# Changing a minibinder against a bacterial methyltransferase

The target is a bacterial methylated-DNA--protein-cysteine methyltransferase.

Target sequence: MTDKTASELKEYFSGRRKSFDIPLAPQGTQFQRNVWDALCQIPYGETRTYKEIAKAIGKPNASRAVGMANNKNSILLLIPCHRVIGSNGSLVGYAGGIDIKEKLLQLEQNNKFTEE

Starting binder sequence: SEEEIFFFSPVDQELFNLIIQVLLYYQFGFPPEDFIKKLKKKFEELKDNVSPEMKEVVKELLDYFEKNR

Folding the sequences together gives this model.
């Protein structure tokens, strides 16, 4: 498992891997887990707004609460919370810092058409 | 192969975030030495509380960066 995790991380950052097959059990409230599951459905190189995630989980008026759940993500990158942005394109909130979020999105844009 | 679930303690999360920063800056061509120093320092401070799985990930990545400096 540890060799697999380190290998998948190296592959992701080199642009050769677009999804992780590492099984996760993030702990949180049912609402938080619903948000995190919806985040995992965002394809590599794409983004969604907080409002779109709120709609996807059946709570269309909960976009601020989605943002809070996104910031409580305990497993960065593997749950792709960096792929959620404000409706105006702003990079509001990321548990690892806005600079990291910006760079992860840039990495994915740079490599979204690269073969795995 | 065996399917394993990766449980991240708060200590593991802190180290994982540093790993992400190291790998990210390395990929963008920025010198990662400051982040590698932070990772080593934090790992030494926390190693008695770090999961065995995260210890192996940290050690493998540190060895990787030593060989590819």
């Amino acid at each position: 498992m540890t060799d697999k995790t380190a290998s998948e991380l190296k592959e992701y950052f080199s642009g050769r891997r677009k999804s992780f097959d590492i099984p996760l059990a993030p702990q949180g409230t049912q609402f938080q887990r619903n948000v995190w599951d919806a985040l995992c459905q965002i394809p590599y190189g794409e983004t969604r707004t907080y409002k779109e995630i709120a709609k996807a989980i059946g709570k269309p008026n909960a976009s601020r609460a989605v943002g809070m759940a996104n910031n409580k993500n305990s497993i960065l990158l593997l749950i792709p919370c960096h792929r959620v942005i404000g409706s105006n394109g702003s990079l509001v909130g990321y548990a690892g810092g806005i600079d990291i979020k910006e760079k992860l999105l840039q990495l994915e844009q740079n490599n979204k058409f690269t073969e795995e | 192969s065996e399917e394993e679930i990766f449980f991240f303690s708060p200590v593991d999360q802190e180290l994982f975030n540093l790993i992400i920063q190291v790998l990210l800056y390395y990929q963008f061509g920025f010198p990662p030495e400051d982040f590698i120093k932070k990772l080593k320092k934090k790992f030494e401070e926390l190693k008695d509380n770090v999961s065995p799985e995260m210890k192996e990930v940290v050690k493998e990545l540190l060895d990787y960066f030593e060989k590819n400096r």

All structures here, and the effects of all sequence changes, are inferred from computer predictions rather than measured.

Variant 1. E4M + E60R comes out level with the starting design in the prediction, so neither change is kept. Binder E4, in the N-terminal loop, only grazes target M1 and P23, and methionine finds no lasting contact. In helix 3, E60 rests on target A6 and forms a salt bridge with K10, but lies near the like-charged D3. Arginine gives up all of these as the binder shifts. The lost attraction and the relieved repulsion may roughly cancel.

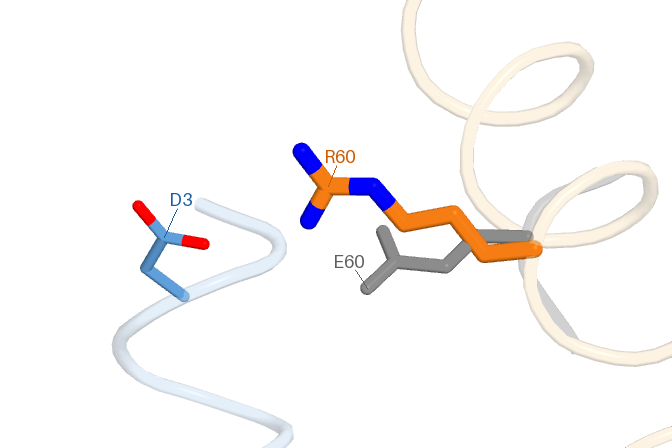
E60R near target D3, with the old binder laid onto the new pose, the old side chain gray, the new one orange and the target residue blue. Each close-up shows one of several predicted models, with close polar atoms joined by dashes; the text counts only contacts that most of the models share.

Variant 2. F28M + E60N + Y64Q comes out behind the starting design and is dropped. Binder F28, in helix 1, lies against target K103, Q106 and L107, while E60 and Y64 in helix 3 both meet target K10. The changes remove two aromatic rings and a negative charge at once. The variant cannot be placed reliably on the target, so its contacts are unknown and no single change can be blamed.

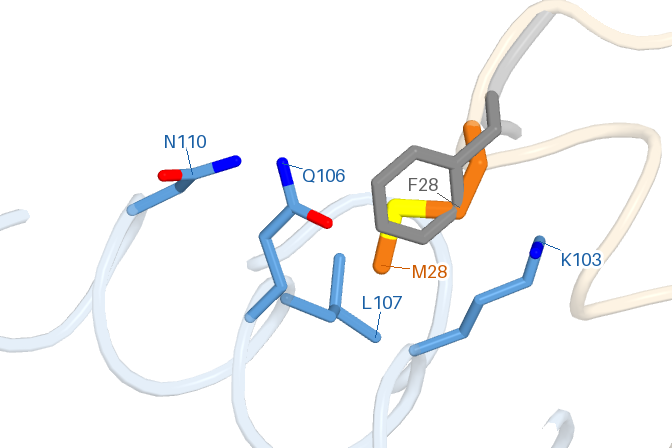
F28M laid onto the earlier design's pose, beside target K103, Q106, L107 and N110.

Variant 3. With F8Y + L24A, the prediction is about even, and the starting design stays. Binder loop residue 8 trades its packing against target I75 for a backbone hydrogen bond to target Q27. In helix 1, L24 reaches target F13, I100, K103 and L104, whereas the much smaller alanine reaches only F13 and I100. The binder shifts, and its N17 gains hydrogen bonds to the target backbone at S74 and L76, which may offset the lost packing.

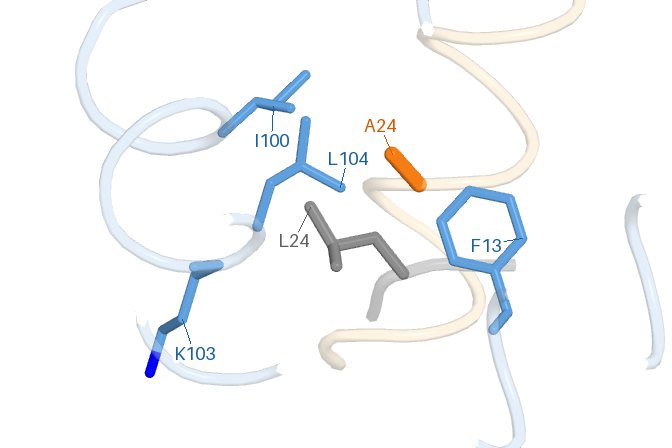
L24A among target F13, I100, K103 and L104.

Variant 4. F8W + N17Y comes out neither ahead of the starting design nor behind it, and is set aside. Binder F8 leans on target I75, but tryptophan only brushes S74. In helix 1, N17 lies against target L76, while tyrosine finds no steady partner. Both side chains grow without adding packing, and both positions appear to tolerate some variation.

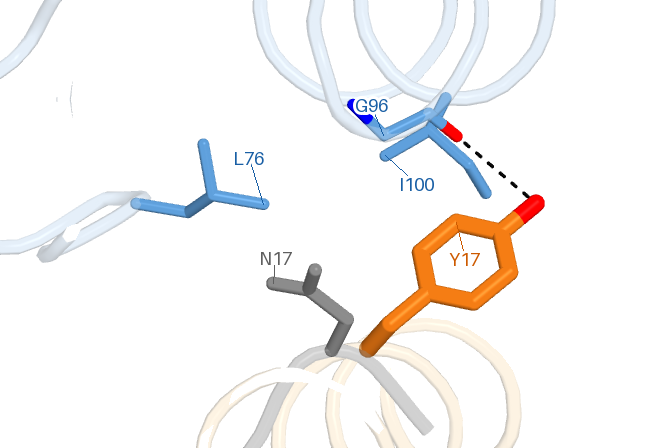
N17Y with target L76, G96 and I100.

Variant 5. L23I + F28I falls far behind the starting design in the prediction and is discarded. In binder helix 1, L23 touches target F13, and F28 covers target K103, Q106 and L107. The variant has no dependable predicted placement. Isoleucine branches at its beta carbon, next to the backbone, so it fills space differently from leucine or a flat ring. Hydrophobic character alone seems insufficient at one or both sites.

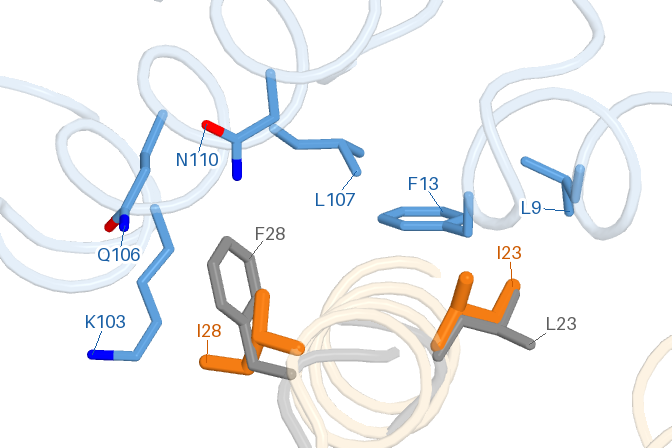
F28I and L23I laid onto the earlier design's pose, with target L9, F13, K103, Q106, L107 and N110.

Variant 6. E2Q + L23M + L24V comes out ahead in the prediction and becomes the best design so far. Binder loop residue 2 has no steady target contact before or after. Where L23 touches only target F13, the longer, flexible methionine also reaches L9 and K10. Valine at 24, though smaller than leucine, retains target F13, I100, K103 and L104. Nearby, binder Y25 gains packing against target I100, and binder Q27 gains a hydrogen bond to the backbone of target F13. A closer fit of helix 1 is a plausible cause, although the three changes cannot be credited separately.

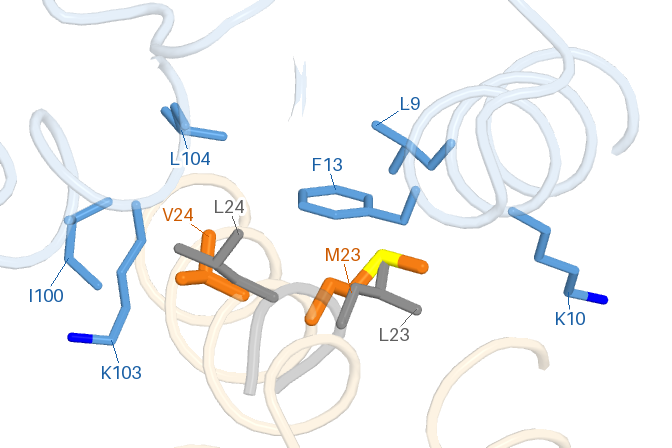
L24V and L23M with target L9, K10, F13, I100, K103 and L104.

Variant 7. The prediction puts Q27L + L61W behind variant 6, which stands. Leucine at binder position 27 still touches target F13, but its side chain cannot hydrogen bond to the backbone there. In helix 3, tryptophan keeps the contacts of L61 with target A6 and K10 and adds L9. Meanwhile binder M23 loses target L9 and K10, suggesting that the large ring gains its contact at a neighbor's expense.

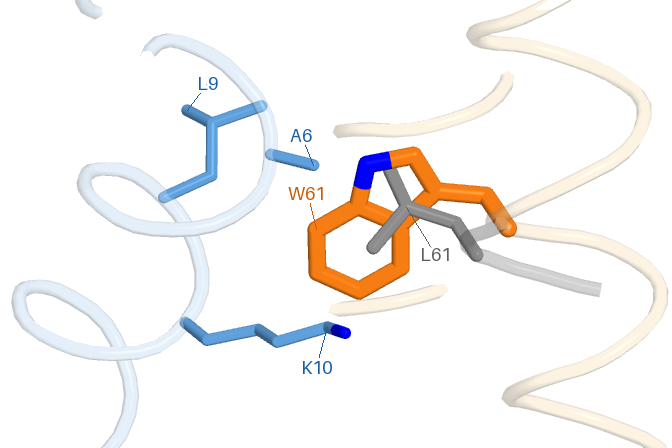
L61W beside target A6, L9 and K10.

Variant 8. M23R + V24I comes out far behind the best design so far and is not kept. Binder M23 lies across target L9, K10 and F13, whereas arginine merely skims A6 and L9. A positive charge probably suits this largely nonpolar patch beside a lysine poorly. Isoleucine at 24 keeps target F13 and I100 and adds L77, but loses K103 and L104 as the binder moves. Either change could be responsible.

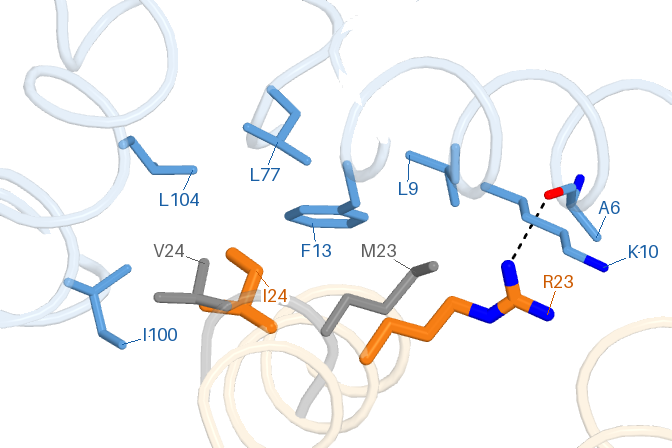
V24I and M23R with target A6, L9, K10, F13, L77, I100 and L104.

Variant 9. For V24Y + V57Q, the result is far behind variant 6, and both changes are dropped. Binder V24 sits among target F13, I100, K103 and L104, and V57 in helix 3 rests on target T2 and T5. No trustworthy arrangement of the new complex emerges. Tyrosine may be too bulky for the first site, and glutamine too long or polar for the second, but there are no contacts to confirm either reading.

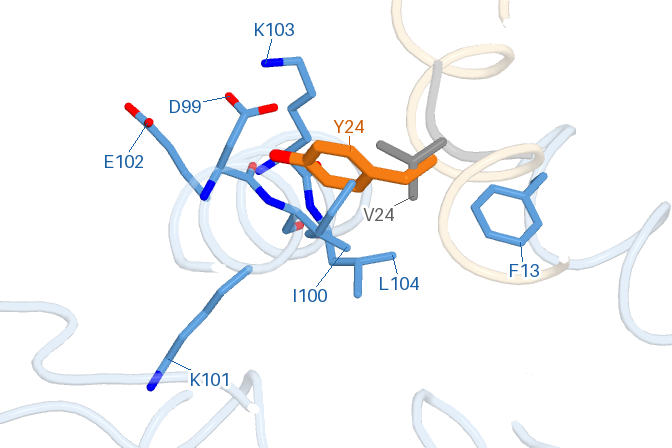
V24Y laid onto the earlier design's pose, with target F13 and D99 through L104.

Variant 10. Q21V + V57H lands far behind in the prediction, leaving variant 6 in place. In binder helix 1, residue 21 touches target I100 as either glutamine or valine. Histidine at 57, however, loses valine's contacts with target T2 and T5. The binder shifts, with E56 leaving target T2 and L61 leaving target A6. These losses point to a disturbed helix 3, although valine's weaker preference for helices could also matter at 21.

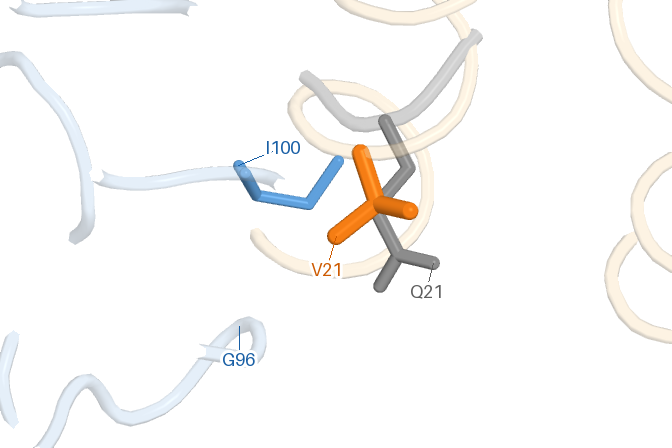
Q21V beside target G96 and I100.

Variant 11. N17Y + Q27R comes out about even with the best design so far and is not carried forward. Binder N17 hydrogen bonds to the target backbone at S74 and L76. Tyrosine bonds instead to the backbone of A95 and lies against L76, A95 and G96. Arginine at binder position 27 preserves the hydrogen bond and packing with target F13 and also reaches L107. One set of interactions seems to replace another of similar worth.

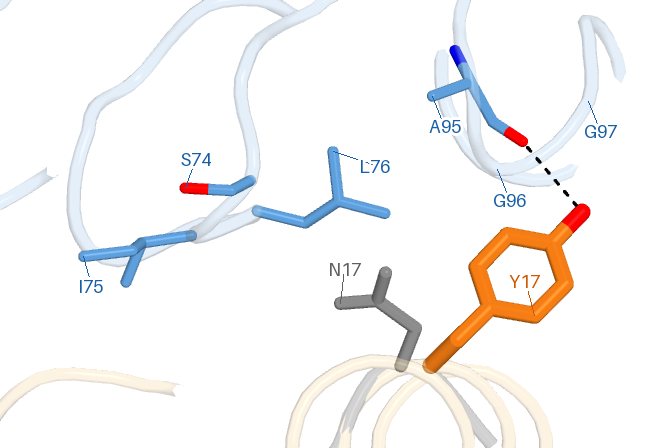
N17Y with target S74, I75, L76, A95, G96 and G97.

Variant 12. I20V + L61I leaves the prediction essentially unchanged, so variant 6 remains. In binder helix 1, shortening I20 to valine exchanges target F13 for L76 while keeping L77. In helix 3, isoleucine only grazes target A6 and K10, against which L61 packs. These modest hydrophobic replacements appear tolerable, even with lighter contact at 61.

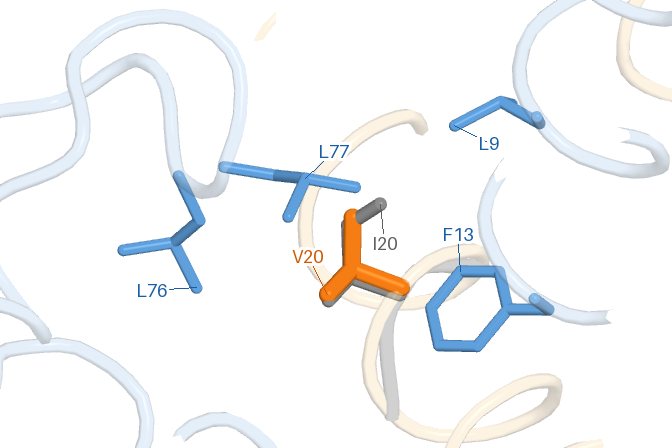
I20V among target L9, F13, L76 and L77.

Variant 13. Y25F + V57A comes out far behind variant 6 and is discarded. Removing the hydroxyl of binder Y25, in helix 1, removes its hydrogen bond to target D99, though the ring still meets I100. Alanine at 57 touches target M1 in place of T2 and T5. The binder settles differently, with F16 losing target L9 and I20 losing target L77. Each change removes very few atoms, yet one or both may be enough to unseat the helices.

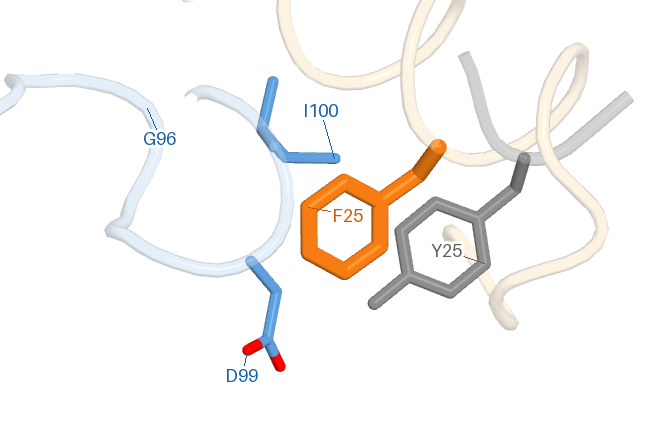
Y25F with target G96, D99 and I100.

Variant 14. With F28L + L61W, the design falls far behind the best design so far, and neither change is kept. Of the three target residues under binder F28, leucine retains K103 and loses Q106 and L107. Tryptophan at 61 holds target A6 but loses K10. The binder shifts, and its Q27 no longer hydrogen bonds to target F13. Since L61W also appears in variant 7, the setback cannot be assigned to the missing ring at 28 alone.

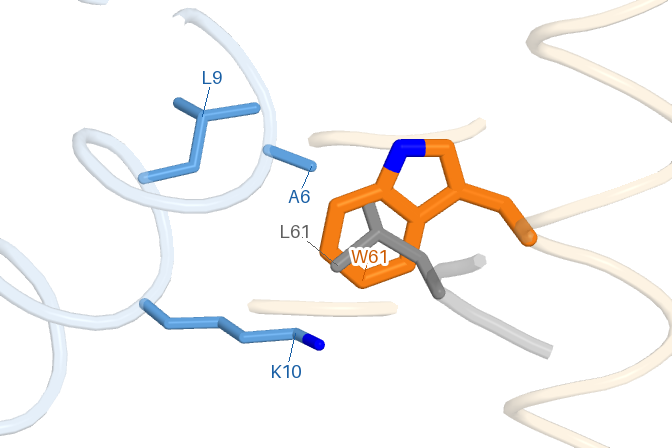
L61W with target A6, L9 and K10.

Variant 15. The prediction places E53R + E60D ahead of variant 6, and both changes join the best design so far. In binder helix 3, E53 rests on target T2, whereas arginine hydrogen bonds to T5. The shorter aspartate at 60 preserves the contact with target A6 and the salt bridge to K10, adds packing against T2 and D3, and hydrogen bonds to the backbone of D3. Binder Q27 loses its hydrogen bond to target F13, but a better polar fit to the target's N-terminal segment may outweigh that.

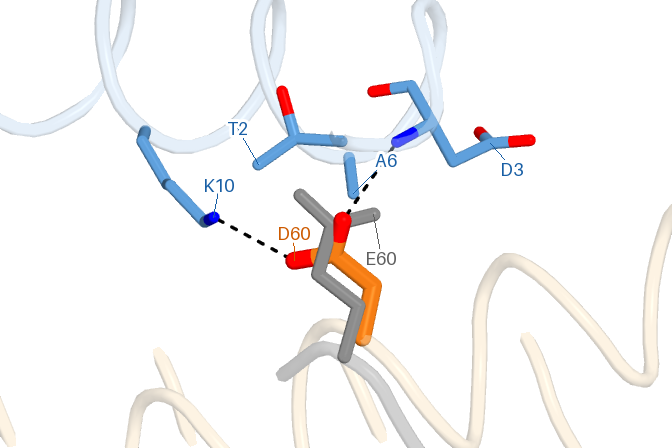
E60D with target T2, D3, A6 and K10.

Variant 16. Q21K + K41R comes out ahead of variant 15 and replaces it as the best design so far. Lysine at binder position 21 keeps glutamine's contact with target I100 and extends to G96. Its charge might suit the nearby target D99, although no salt bridge is seen. Residue 41, in helix 2, has no steady target contact in either form. Elsewhere, binder N17 gains a hydrogen bond to the backbone of target S74, while D60 loses its bond to target D3. Q21K is the likelier contributor, but it is not tested alone.

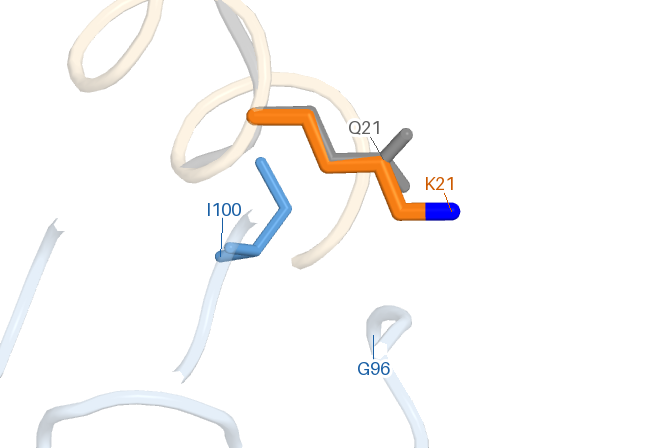
Q21K beside target G96 and I100.

Variant 17. F8T + Y64W ends up behind variant 16 in the prediction and is dropped. The ring of binder F8 lies against target L24 and I75, whereas the small, polar threonine only brushes target Q27. The neighboring loop also loosens, with binder I5 losing target P23 and F7 losing target A25. Tryptophan at 64 meets target K10 just as tyrosine does, so the loop is the more probable source of the decline.

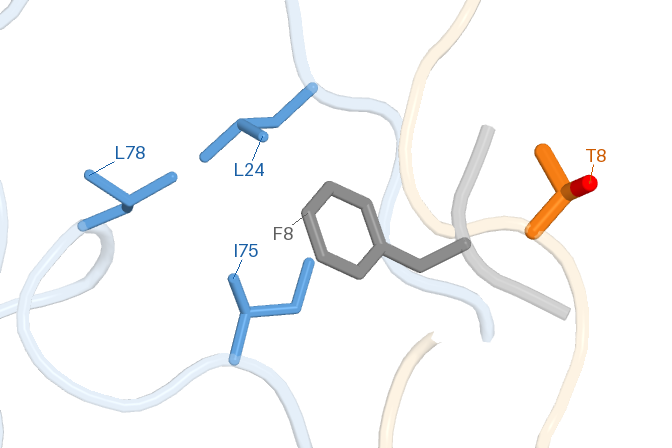
F8T with target L24, I75 and L78.

Variant 18. F28H + Y64W comes out level with variant 16, which is retained. Histidine at binder position 28 keeps target K103 but loses Q106 and L107, and residue 64 again stays against target K10. The apparent tolerance of Y64W strengthens the case against F8T in variant 17. Leucine at 28 also keeps only K103 in variant 14, so those contacts do not explain the different outcomes. A flat ring may help, but the accompanying changes and parent designs differ too.

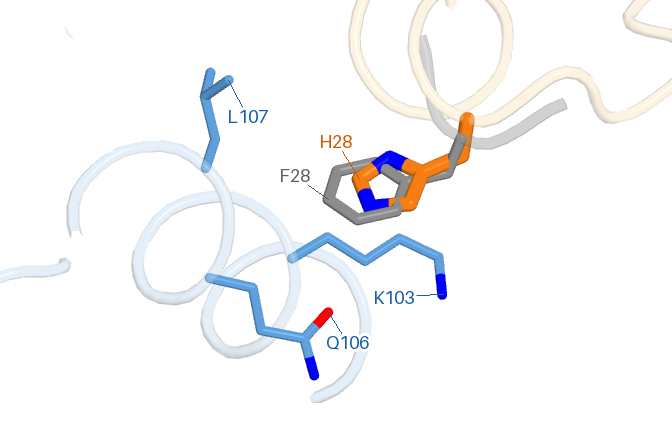
F28H beside target K103, Q106 and L107.

Variant 19. F7I + Q13K is on a par with the best design so far in the prediction and is not adopted. Binder F7, in the loop, touches target A25, and isoleucine loses that contact. In helix 1, Q13 rests on target S74, while lysine lies against I75 and hydrogen bonds to the backbone of N73. Binder I20 regains target F13, but N17 loses its bond to target S74. The gains and losses appear to balance.

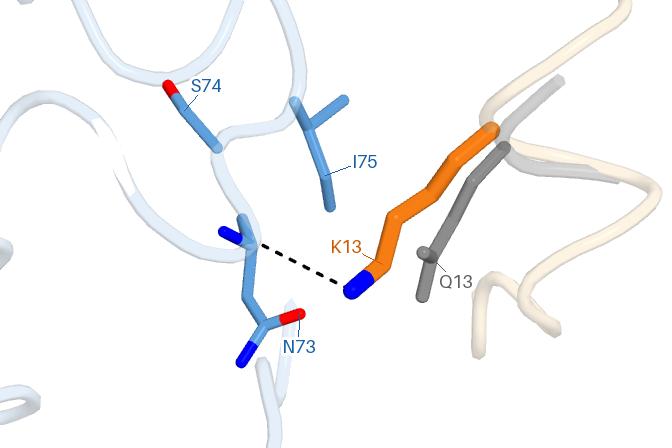
Q13K with target N73, S74 and I75.

The best design overall is variant 16, which carries E2Q + Q21K + L23M + L24V + K41R + E53R + E60D. It comes out far ahead of the starting design, and its interface is predicted with confidence.

Final binder sequence: SQEEIFFFSPVDQELFNLIIKVMVYYQFGFPPEDFIKKLKRKFEELKDNVSPRMKEVVKDLLDYFEKNR

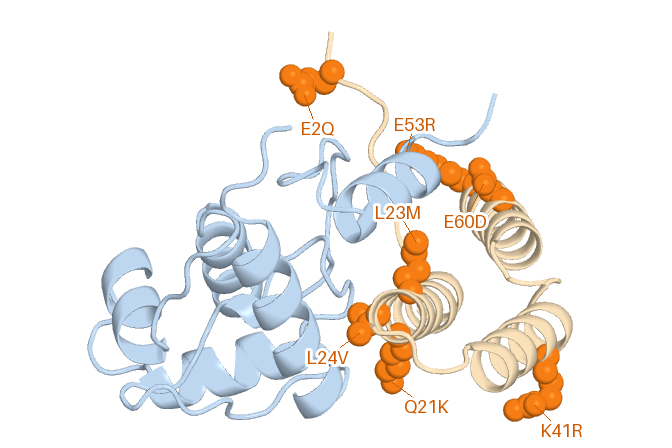
The whole final complex, with the target pale blue, the binder pale orange and the side chains that differ from the start shown as orange spheres.

The predictions favor a binder whose helix 1 lays well-fitted hydrophobic side chains across target L9, F13, I75 through L78, I100 and L104. Binder F16, I20, M23 and V24 supply this surface, with flexible methionine at 23 and a compact residue at 24. A ring at 28 covers target K103, with histidine tolerated in place of phenylalanine. Around these, the favored design has K21 against target G96 and I100, Y25 hydrogen bonded to target D99, and N17 bonded to the target backbone, although position 17 also accepts tyrosine.

Two further regions support the modelled interface. In the binder's N-terminal loop, F6 pairs its backbone with target P23, and an aromatic residue is favored at 8, near target L24 and I75. In helix 3, the predictions favor R53 near target D3 and T5, valine at 57, aspartate at 60 facing target K10, a medium-sized aliphatic residue at 61 and an aromatic one at 64.

The predictions disfavor variants with arginine or isoleucine at 23, isoleucine or tyrosine at 24, a side chain without a ring at 28, threonine at 8, tryptophan at 61, loss of the Y25 hydroxyl, or any of the tested replacements for V57. Each of these changes comes with at least one other, so they are cautions drawn from combinations.